# Tuning a minibinder against a phage tail protein

The target is a phage tail protein, or possibly one domain of it.

Target sequence: MKDKIYYPIDNKTQEVLNPVKAEYRGGMYHIPKDALESEPLPTKQGFAVVAVFDESGKAINSKYIEDHRGTTIYDESDCTRIQTIRELGPIDDAWTQEKPSTQFDEWINGVWVTNQSNKYIAEYNHVDDVRRGLYSQICDPLKSEAIDKADDGYNDEANALKRQAREAKKKIQAEHPWPTPPERSSEV

Starting binder: MKDRTLIGFEQLEFDGKEYLFFFFRRNGKVYVFVGNDSSFPSPDSLFLISISEKAKKLFEKVLKERR

In silico complex, binder last:
């Protein structure tokens, strides 16, 4: 007596699963209503094998569908929007697998191109914020104390504090330089 | 400037010379700071420049686009 094999179908994805030996009882093989009884298409990299059903809900064949599950994709209109694919099927044309280099990248003619102006604006504001925070923390107290000392007639101390504030400012500026503006796109 | 934010940057040519225009927002107003190369001094200095009506319209367009 020969074994009879069927292929169960995943209820969620319609994927053809590994073969199962059918139970023989009462003079017949017991096979689920929606199972595939024929040999499915072989596994193929980048594809899932899914069932094709007839009108009665019986799996009668198999077909390939693109399988990008687990792939990271990026919104072509906003490179900071990221998704991981969780469903079978082709990738939406509005999304790309190409990883952007920076958060300022724009999708132009099938490639990521960094918007150098927006990148510069962000870098400038970052340096500016860091410098202002350090001036407030370090330089401003020294200047305030210098004013108090001068008002009380301690001019040598006031001058020393002013000098300390100036040197701290120079150090902050040296340690946090302004970014260089982007080069223009000209032939030179 | 504690509350100044760079909101735009443009590289424009006038009379065969290249200028860098820095657009800052402060207290709901936009200020333009002009430099002429990589030797641009500290942007801690702000000044409003007097400009032709034609150039003013160009700057207003840039401000509305806000890049």
């Amino acid at each position: 007596m020969k074994d009879k094999i069927y292929y169960p179908i995943d209820n969620k994805t319609q994927e053809v699963l590994n073969p199962v030996k059918a139970e023989y009882r009462g003079g017949m093989y017991h096979i689920p209503k929606d199972a595939l009884e024929s040999e499915p298409l072989p596994t193929k990299q980048g594809f899932a094998v899914v069932a094709v059903f007839d009108e009665s809900g019986k799996a009668i064949n198999s077909k390939y569908i693109e399988d990008h599950r687990g792939t990271t994709i990026y919104d072509e209109s906003d490179c900071t929007r990221i998704q991981t694919i969780r469903e079978l099927g082709p990738i939406d044309d509005a999304w790309t697998q190409e990883k952007p280099s920076t958060q300022f990248d724009e999708w132009i003619n099938g490639v990521w191109v960094t918007n150098q102006s927006n990148k510069y604006i962000a870098e400038y504001n970052h340096v500016d914020d860091v410098r202002r925070g350090l001036y407030s923390q370090i330089c401003d107290p020294l200047k305030s104390e210098a004013i108090d000392k001068a008002d009380d007639g301690y001019n040598d101390e006031a001058n020393a504090l002013k000098r300390q504030a100036r040197e701290a400012k120079k150090k902050i500026q040296a340690e946090h330089p302004w970014p260089t503006p982007p080069e223009r796109s000209s032939e030179v | 400037m504690k509350d100044r934010t760079l909101i735009g940057f443009e590289q424009l040519e006038f009379d065969g010379k290249e200028y860098l225009f820095f657009f800052f927002r402060r207290n709901g107003k936009v200020y333009v700071f002009v430099g002429n190369d990589s030797s641009f001094p500290s942007p801690d200095s702000l000044f409003l420049i007097s400009i032709s009506e034609k150039a003013k319209k160009l700057f207003e367009k840039v401000l509305k686009e806000r890049r």

Every structure and binding effect described here is predicted by computation, not measured.

## Round 1: Gly35 to Ser, Asp44 to Glu

Binder Gly35 has no steady target contact, and Asp44 only grazes target Gln173. Does this variant bind worse than its parent, the starting design?

Prediction: No, they're comparable.

Neither new residue holds a contact, which probably explains the indifference. The parent stays.

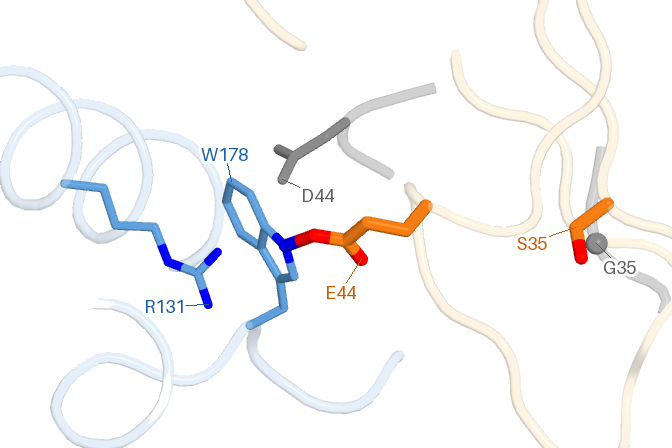
Asp44 to Glu and Gly35 to Ser with target Arg131 and Trp178, the old binder overlaid on the new pose (old side chains gray, new orange, target blue). Dashes in these pictures mark polar contacts in a single prediction; the description keeps to bonds found in a majority of the models.

## Round 2: Gln11 to Arg

Gln11, on the binder's first strand, packs against target Arg184. Does binding get better or worse with arginine?

Prediction: Better, most likely.

Arg11 still touches Arg184, and adds packing on target Glu183 and a hydrogen bond to the backbone of Pro182. Its long reach and hydrogen-bond donors seem to suit this loop's exposed carbonyls. This becomes the parent.

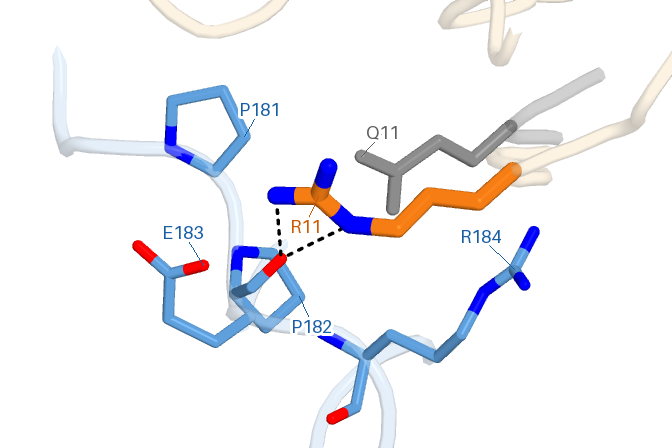
Gln11 to Arg with target Pro181, Pro182, Glu183 and Arg184.

## Round 3: Glu18 to Gln

Glu18, on the binder's second strand, forms a salt bridge with target Arg184. How would you characterise the effect of removing its charge?

Prediction: Neutral, with binding essentially unaltered.

Gln18 loses the contact, so the bridge appears to be worth little, as is common where water competes for the charges. The parent stays.

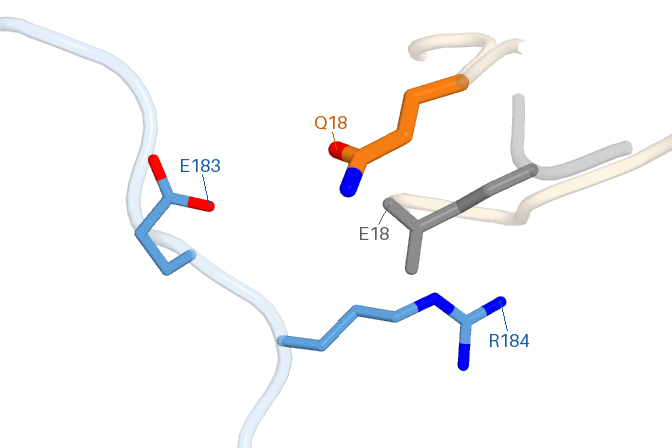
Glu18 to Gln with target Glu183 and Arg184.

## Round 4: Ile7 to Gly

Ile7, on the binder's first strand, just brushes target Ile121. Is the glycine variant a worse binder?

Prediction: Yes, far worse, and it is dropped.

The binder can no longer be placed on the target with confidence. So faint a contact hardly explains that. Isoleucine favours strands while glycine loosens them, so the substitution may unsettle the strand carrying binder Leu6 and Phe9.

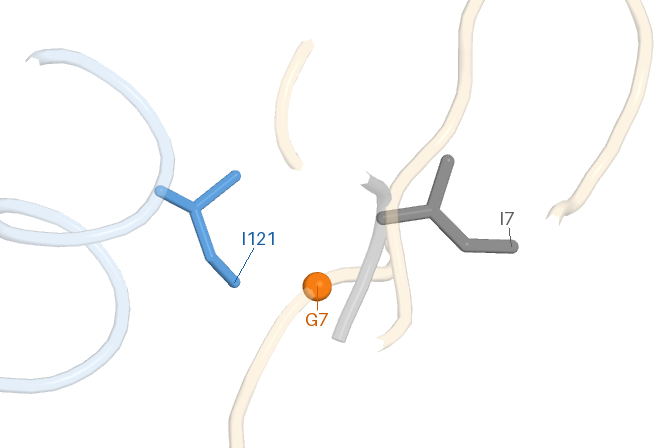
Ile7 to Gly with target Ile121.

## Round 5: Asp3 to Leu, Leu6 to Lys, Phe9 to Leu, Arg11 to Trp

Binder Asp3 pairs with target Arg132, and Leu6 sits on target Tyr120, Ile121 and Tyr124. Phe9 packs on target Tyr120, Pro181 and Pro182, while Arg11 holds the Pro182 loop. Which way does binding move?

Prediction: Most likely much worse, so the parent stays.

No reliable pose emerges. Lysine brings charge to a hydrophobic patch, leucine covers less than phenylalanine, and tryptophan lacks arginine's flexible reach. Any of the four changes could contribute.

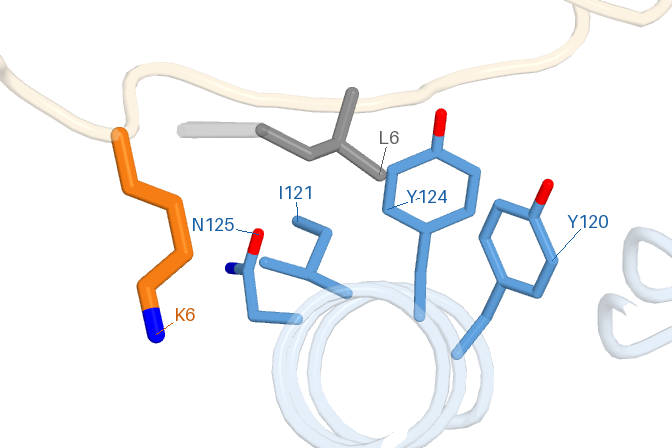
Leu6 to Lys, overlaid on the parent's pose, with target Tyr120, Ile121, Tyr124 and Asn125.

## Round 6: Arg4 to His, Leu6 to Ile, Glu18 to Ile, Phe24 to Met

Binder Arg4 and Glu18 form salt bridges with target Asp128 and Arg184, respectively. Leu6 and Phe24 both lean on target Tyr124. What is the effect on binding?

Prediction: Strongly unfavourable, and the set is discarded.

The modelled pose becomes uncertain. Positions 6 and 24 stay hydrophobic but change shape, so the fit around Tyr124 may be exacting, though no substitution is isolated.

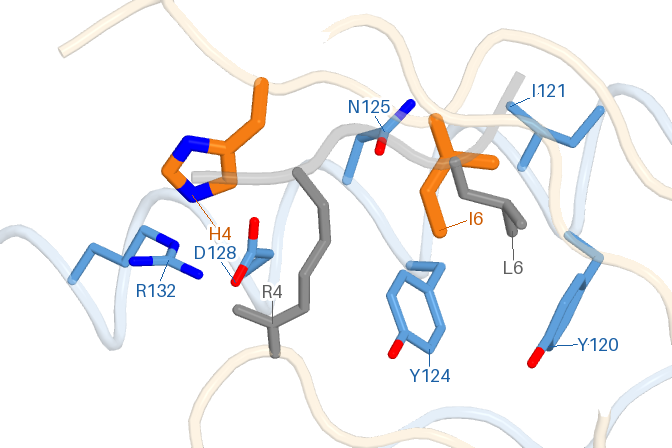
Leu6 to Ile and Arg4 to His with target Tyr120, Ile121, Tyr124, Asn125, Asp128 and Arg132.

## Round 7: Arg4 to Leu

Arg4, in the binder's opening loop, pairs with target Asp128. Does leucine weaken binding?

Prediction: No, the two are about level.

Leu4 only skims target Asp128 and Arg132, suggesting that this salt bridge is dispensable too. The parent stays.

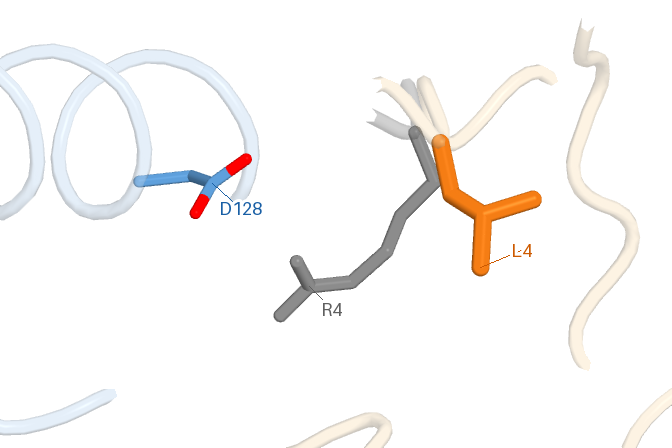
Arg4 to Leu with target Asp128.

## Round 8: Leu6 to Glu, Ser42 to Tyr, Pro43 to Leu, Arg66 to Leu

Binder Leu6 covers the target's hydrophobic helix patch. In a binder loop, Ser42 grazes target Tyr124 and Trp178, and Pro43 packs on Trp178. Arg66, in the binder's helix, has no lasting contact. Does binding rise or fall?

Prediction: It most likely falls sharply, so nothing is kept.

There is no convincing pose. Burying glutamate at position 6 is a plausible cause, but so is reshaping the loop by adding bulk and removing its rigid proline.

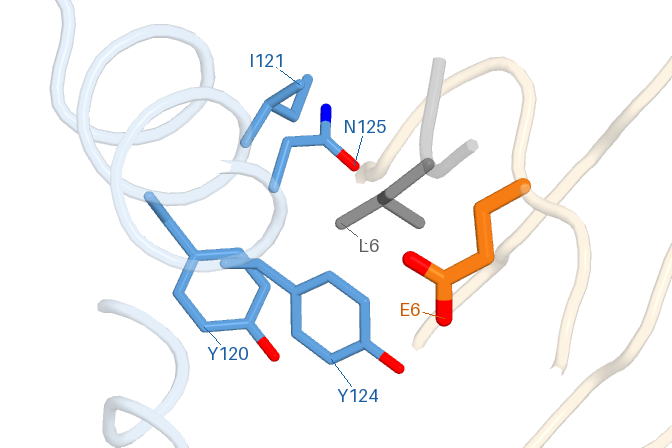
Leu6 to Glu, overlaid on the parent's pose, with target Tyr120, Ile121, Tyr124 and Asn125.

## Round 9: Arg4 to Tyr, Ser42 to Asp

Binder Arg4 still pairs with target Asp128, and Ser42 lightly touches target Tyr124 and Trp178. What does this pair do to binding?

Prediction: The effect is favourable, and binding improves.

Tyr4 hardly reaches Asp128, but Asp42 packs on Trp178, and binder Asp44 now packs on and hydrogen-bonds to target Tyr135. A better-seated loop may be the reason, although neither substitution is tested alone. Both carry forward.

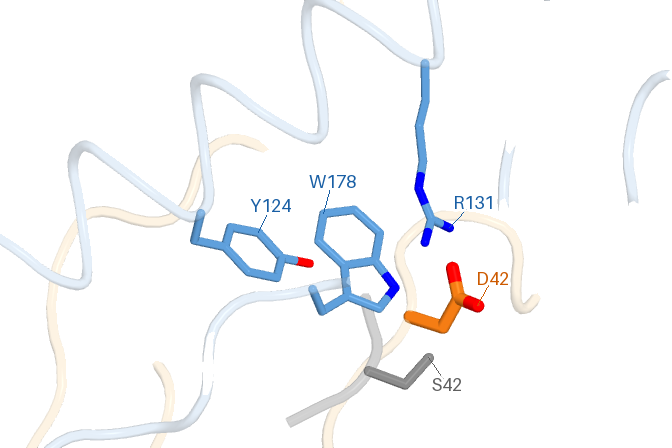
Ser42 to Asp with target Tyr124, Arg131 and Trp178.

## Round 10: Phe9 to Glu, Glu13 to Gln

Binder Phe9 lies against target Tyr120, Pro181 and Pro182, and Glu13 forms a salt bridge with target Arg184. Is this variant worse than the parent?

Prediction: Yes, by a wide margin, and it is set aside.

No dependable pose remains. A carboxylate is a poor replacement for an aromatic ring among tyrosine and prolines, making position 9 the likelier culprit, though the lost bridge may contribute.

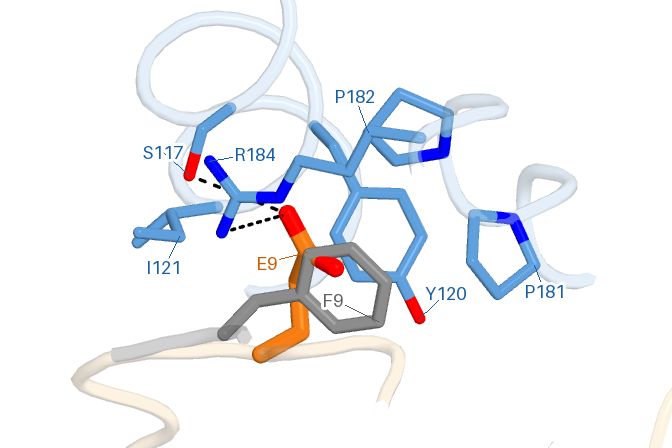
Phe9 to Glu with target Ser117, Tyr120, Ile121, Pro181, Pro182 and Arg184.

## Round 11: Lys2 to Leu, Arg11 to Tyr, Glu18 to Arg, Phe40 to Gln

Binder Lys2 and Glu18 pair with target Asp129 and Arg184, respectively. Arg11 holds the target's Pro182 loop, and Phe40 packs on target Trp178 and Pro181. Is binding better or worse?

Prediction: Worse, most likely, so the parent stays.

Tyr11 keeps the hydrogen bond to Pro182, and Arg18 finds target Glu183. However, Leu2 loses contact, Gln40 barely reaches Trp178, and binder Phe9 and Phe22 leave Pro181. Uncovering that proline and losing the Asp129 bridge may outweigh the gains.

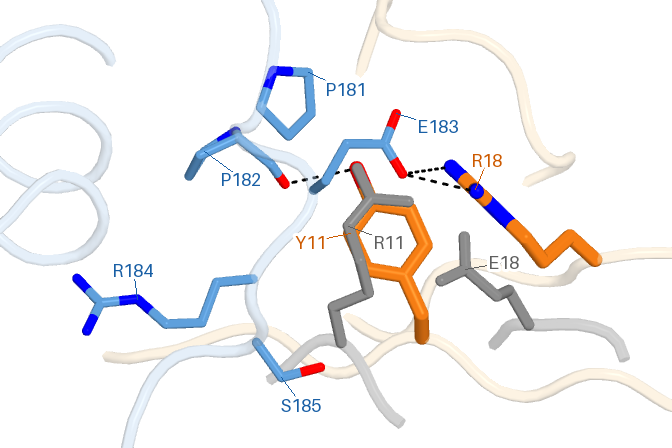
Arg11 to Tyr and Glu18 to Arg with target Pro181 through Ser185.

## Round 12: Lys2 to Arg, Glu10 to Met, Phe40 to Leu, Ile51 to Lys

Binder Lys2 pairs with target Asp129, and Phe40 rests on target Trp178 and Pro181. Glu10 on the first strand and Ile51 in the helix make no steady contact. How does binding respond?

Prediction: Favourably, giving a new parent.

Arg2 keeps the bridge and adds packing on target Asn125 and Asp128. Met10 reaches target Val188, Leu40 retains Pro181, and Lys51 stays clear. Broader contact at positions 2 and 10 could explain the gain, but the credit cannot be divided.

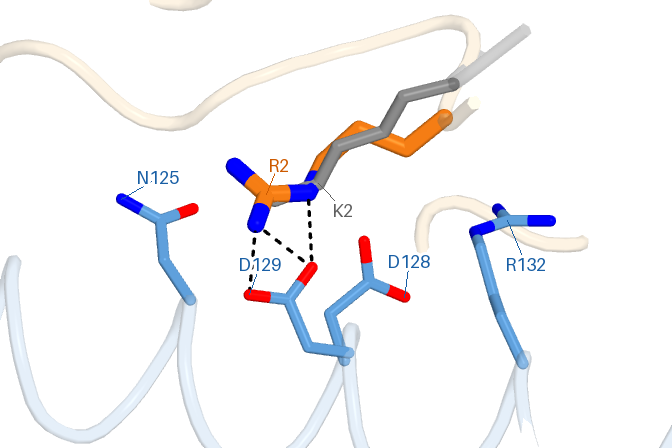
Lys2 to Arg with target Asn125, Asp128, Asp129 and Arg132.

## Round 13: Phe22 to Gln, Ser45 to Asp

Phe22, on the binder's second strand, packs on target Tyr120. Loop residue Ser45 has no steady contact. Does this pair bind worse than the parent?

Prediction: Yes, much worse, and neither is kept.

Gln22 hydrogen-bonds to Tyr120, and Asp45 stays out of contact. Binder Phe9 shifts off target Pro181, and Asp42 off Trp178. Lost aromatic packing may be responsible, though two changes leave room for doubt.

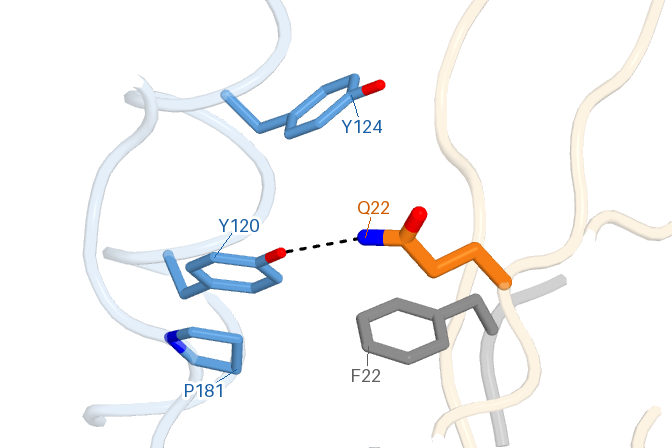
Phe22 to Gln with target Tyr120, Tyr124 and Pro181.

## Round 14: Phe22 to Gln alone

Binder Phe22 again gives up its ring against target Tyr120, this time with Ser45 intact. Is binding better or worse than the parent's?

Prediction: Most likely far worse, so the parent stays.

The same hydrogen bond forms, and the same two contacts slip. This substitution is enough for a large predicted loss: a polar bond apparently cannot replace the ring's packing.

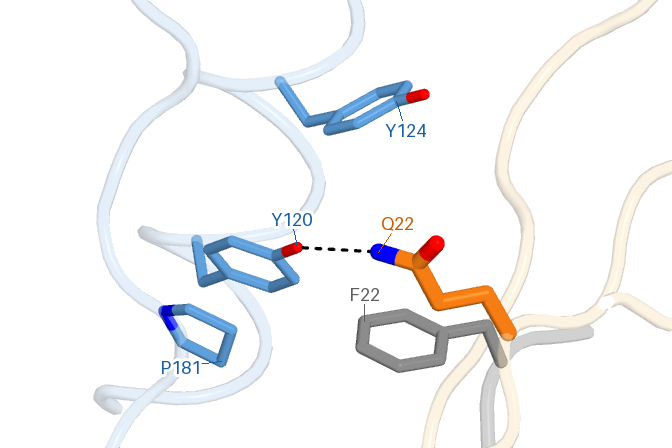
The lone Phe22 to Gln substitution with target Tyr120, Tyr124 and Pro181.

## Round 15: Glu18 to Asn, Leu58 to Ile

In the current parent, neither binder Glu18 nor the helix residue Leu58 has a steady target contact. How would you describe the effect of changing both?

Prediction: Favourable, with improved binding, and both carry forward.

Neither new residue engages the target, so direct contacts don't explain the gain. The binder may settle slightly differently: Phe9 adds target Ser117 and Ile121, and Phe22 adds Tyr124, while Leu6 and Pro41 each lose a packing contact.

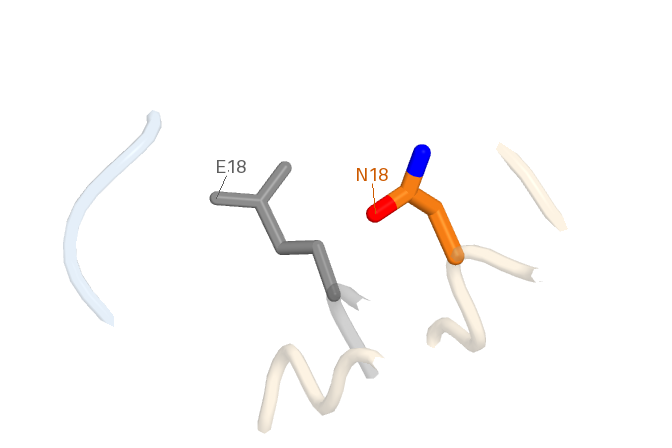
Glu18 to Asn, with no target residue close enough to draw.

## Round 16: Asp15 to Glu, Gly35 to Ser, Ser38 to Asn, Asp44 to Glu

Binder Asp15, Gly35 and Ser38 make no steady contact. Asp44, despite nearby target Asp128, now forms salt bridges with target Arg131 and Arg132 and hydrogen bonds with Tyr135 and Gln173. Is this variant a worse binder?

Prediction: Yes, worse, and the parent stays.

Glu44 loses that whole network, and binder Arg2 loses its bridge to target Asp129. Glutamate was tolerated in round 1, when Asp44 was barely engaged. Its extra carbon may matter once the loop is seated, though the other substitutions could share the blame.

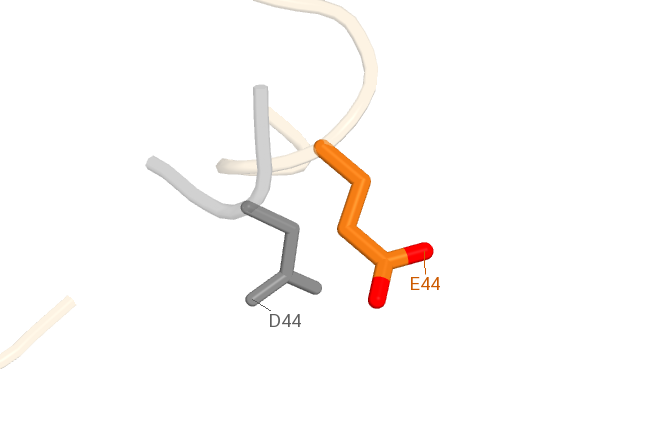
Asp44 to Glu, the old binder overlaid on the new pose, with no target residue close enough to draw.

## What this target wants

The best design comes from round 15. It combines the substitutions of rounds 2, 9, 12 and 15, has a confidently modelled interface, and is predicted to bind far better than the start.

Final binder: MRDYTLIGFMRLEFDGKNYLFFFFRRNGKVYVFVGNDSSLPDPDSLFLISKSEKAKKIFEKVLKERR

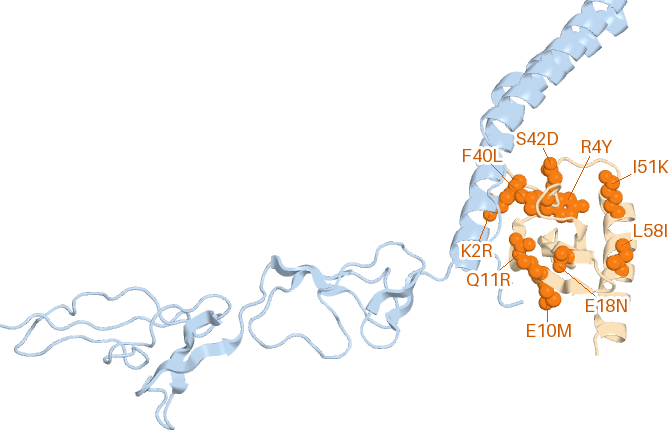
The final complex, target pale blue and binder pale orange, with side chains that differ from the start as orange spheres.

The predictions favour a hydrophobic centre. Binder Leu6, Phe9, Phe22 and Phe24 cover the target helix at Tyr120, Ile121 and Tyr124, while Phe9, Leu20, Leu40 and Pro43 cover target Trp178, Pro181 and Pro182. The ring at position 22 has the most direct support.

Around that centre, they favour well-placed polar groups: arginine at binder position 11 for the backbone around target Pro182, arginine at 2 for target Asp129, and short aspartates at 42 for target Trp178 and at 44 for Arg131, Arg132 and Tyr135. Methionine at 10 offers nonpolar contact with target Val188. Only Arg11 among these is tested alone.

The salt bridges from binder positions 4 and 18 appear optional. The predictions argue against glycine at 7, glutamine at 22 and, less directly, charge at 6 or 9 or a longer acid at 44 once it is engaged.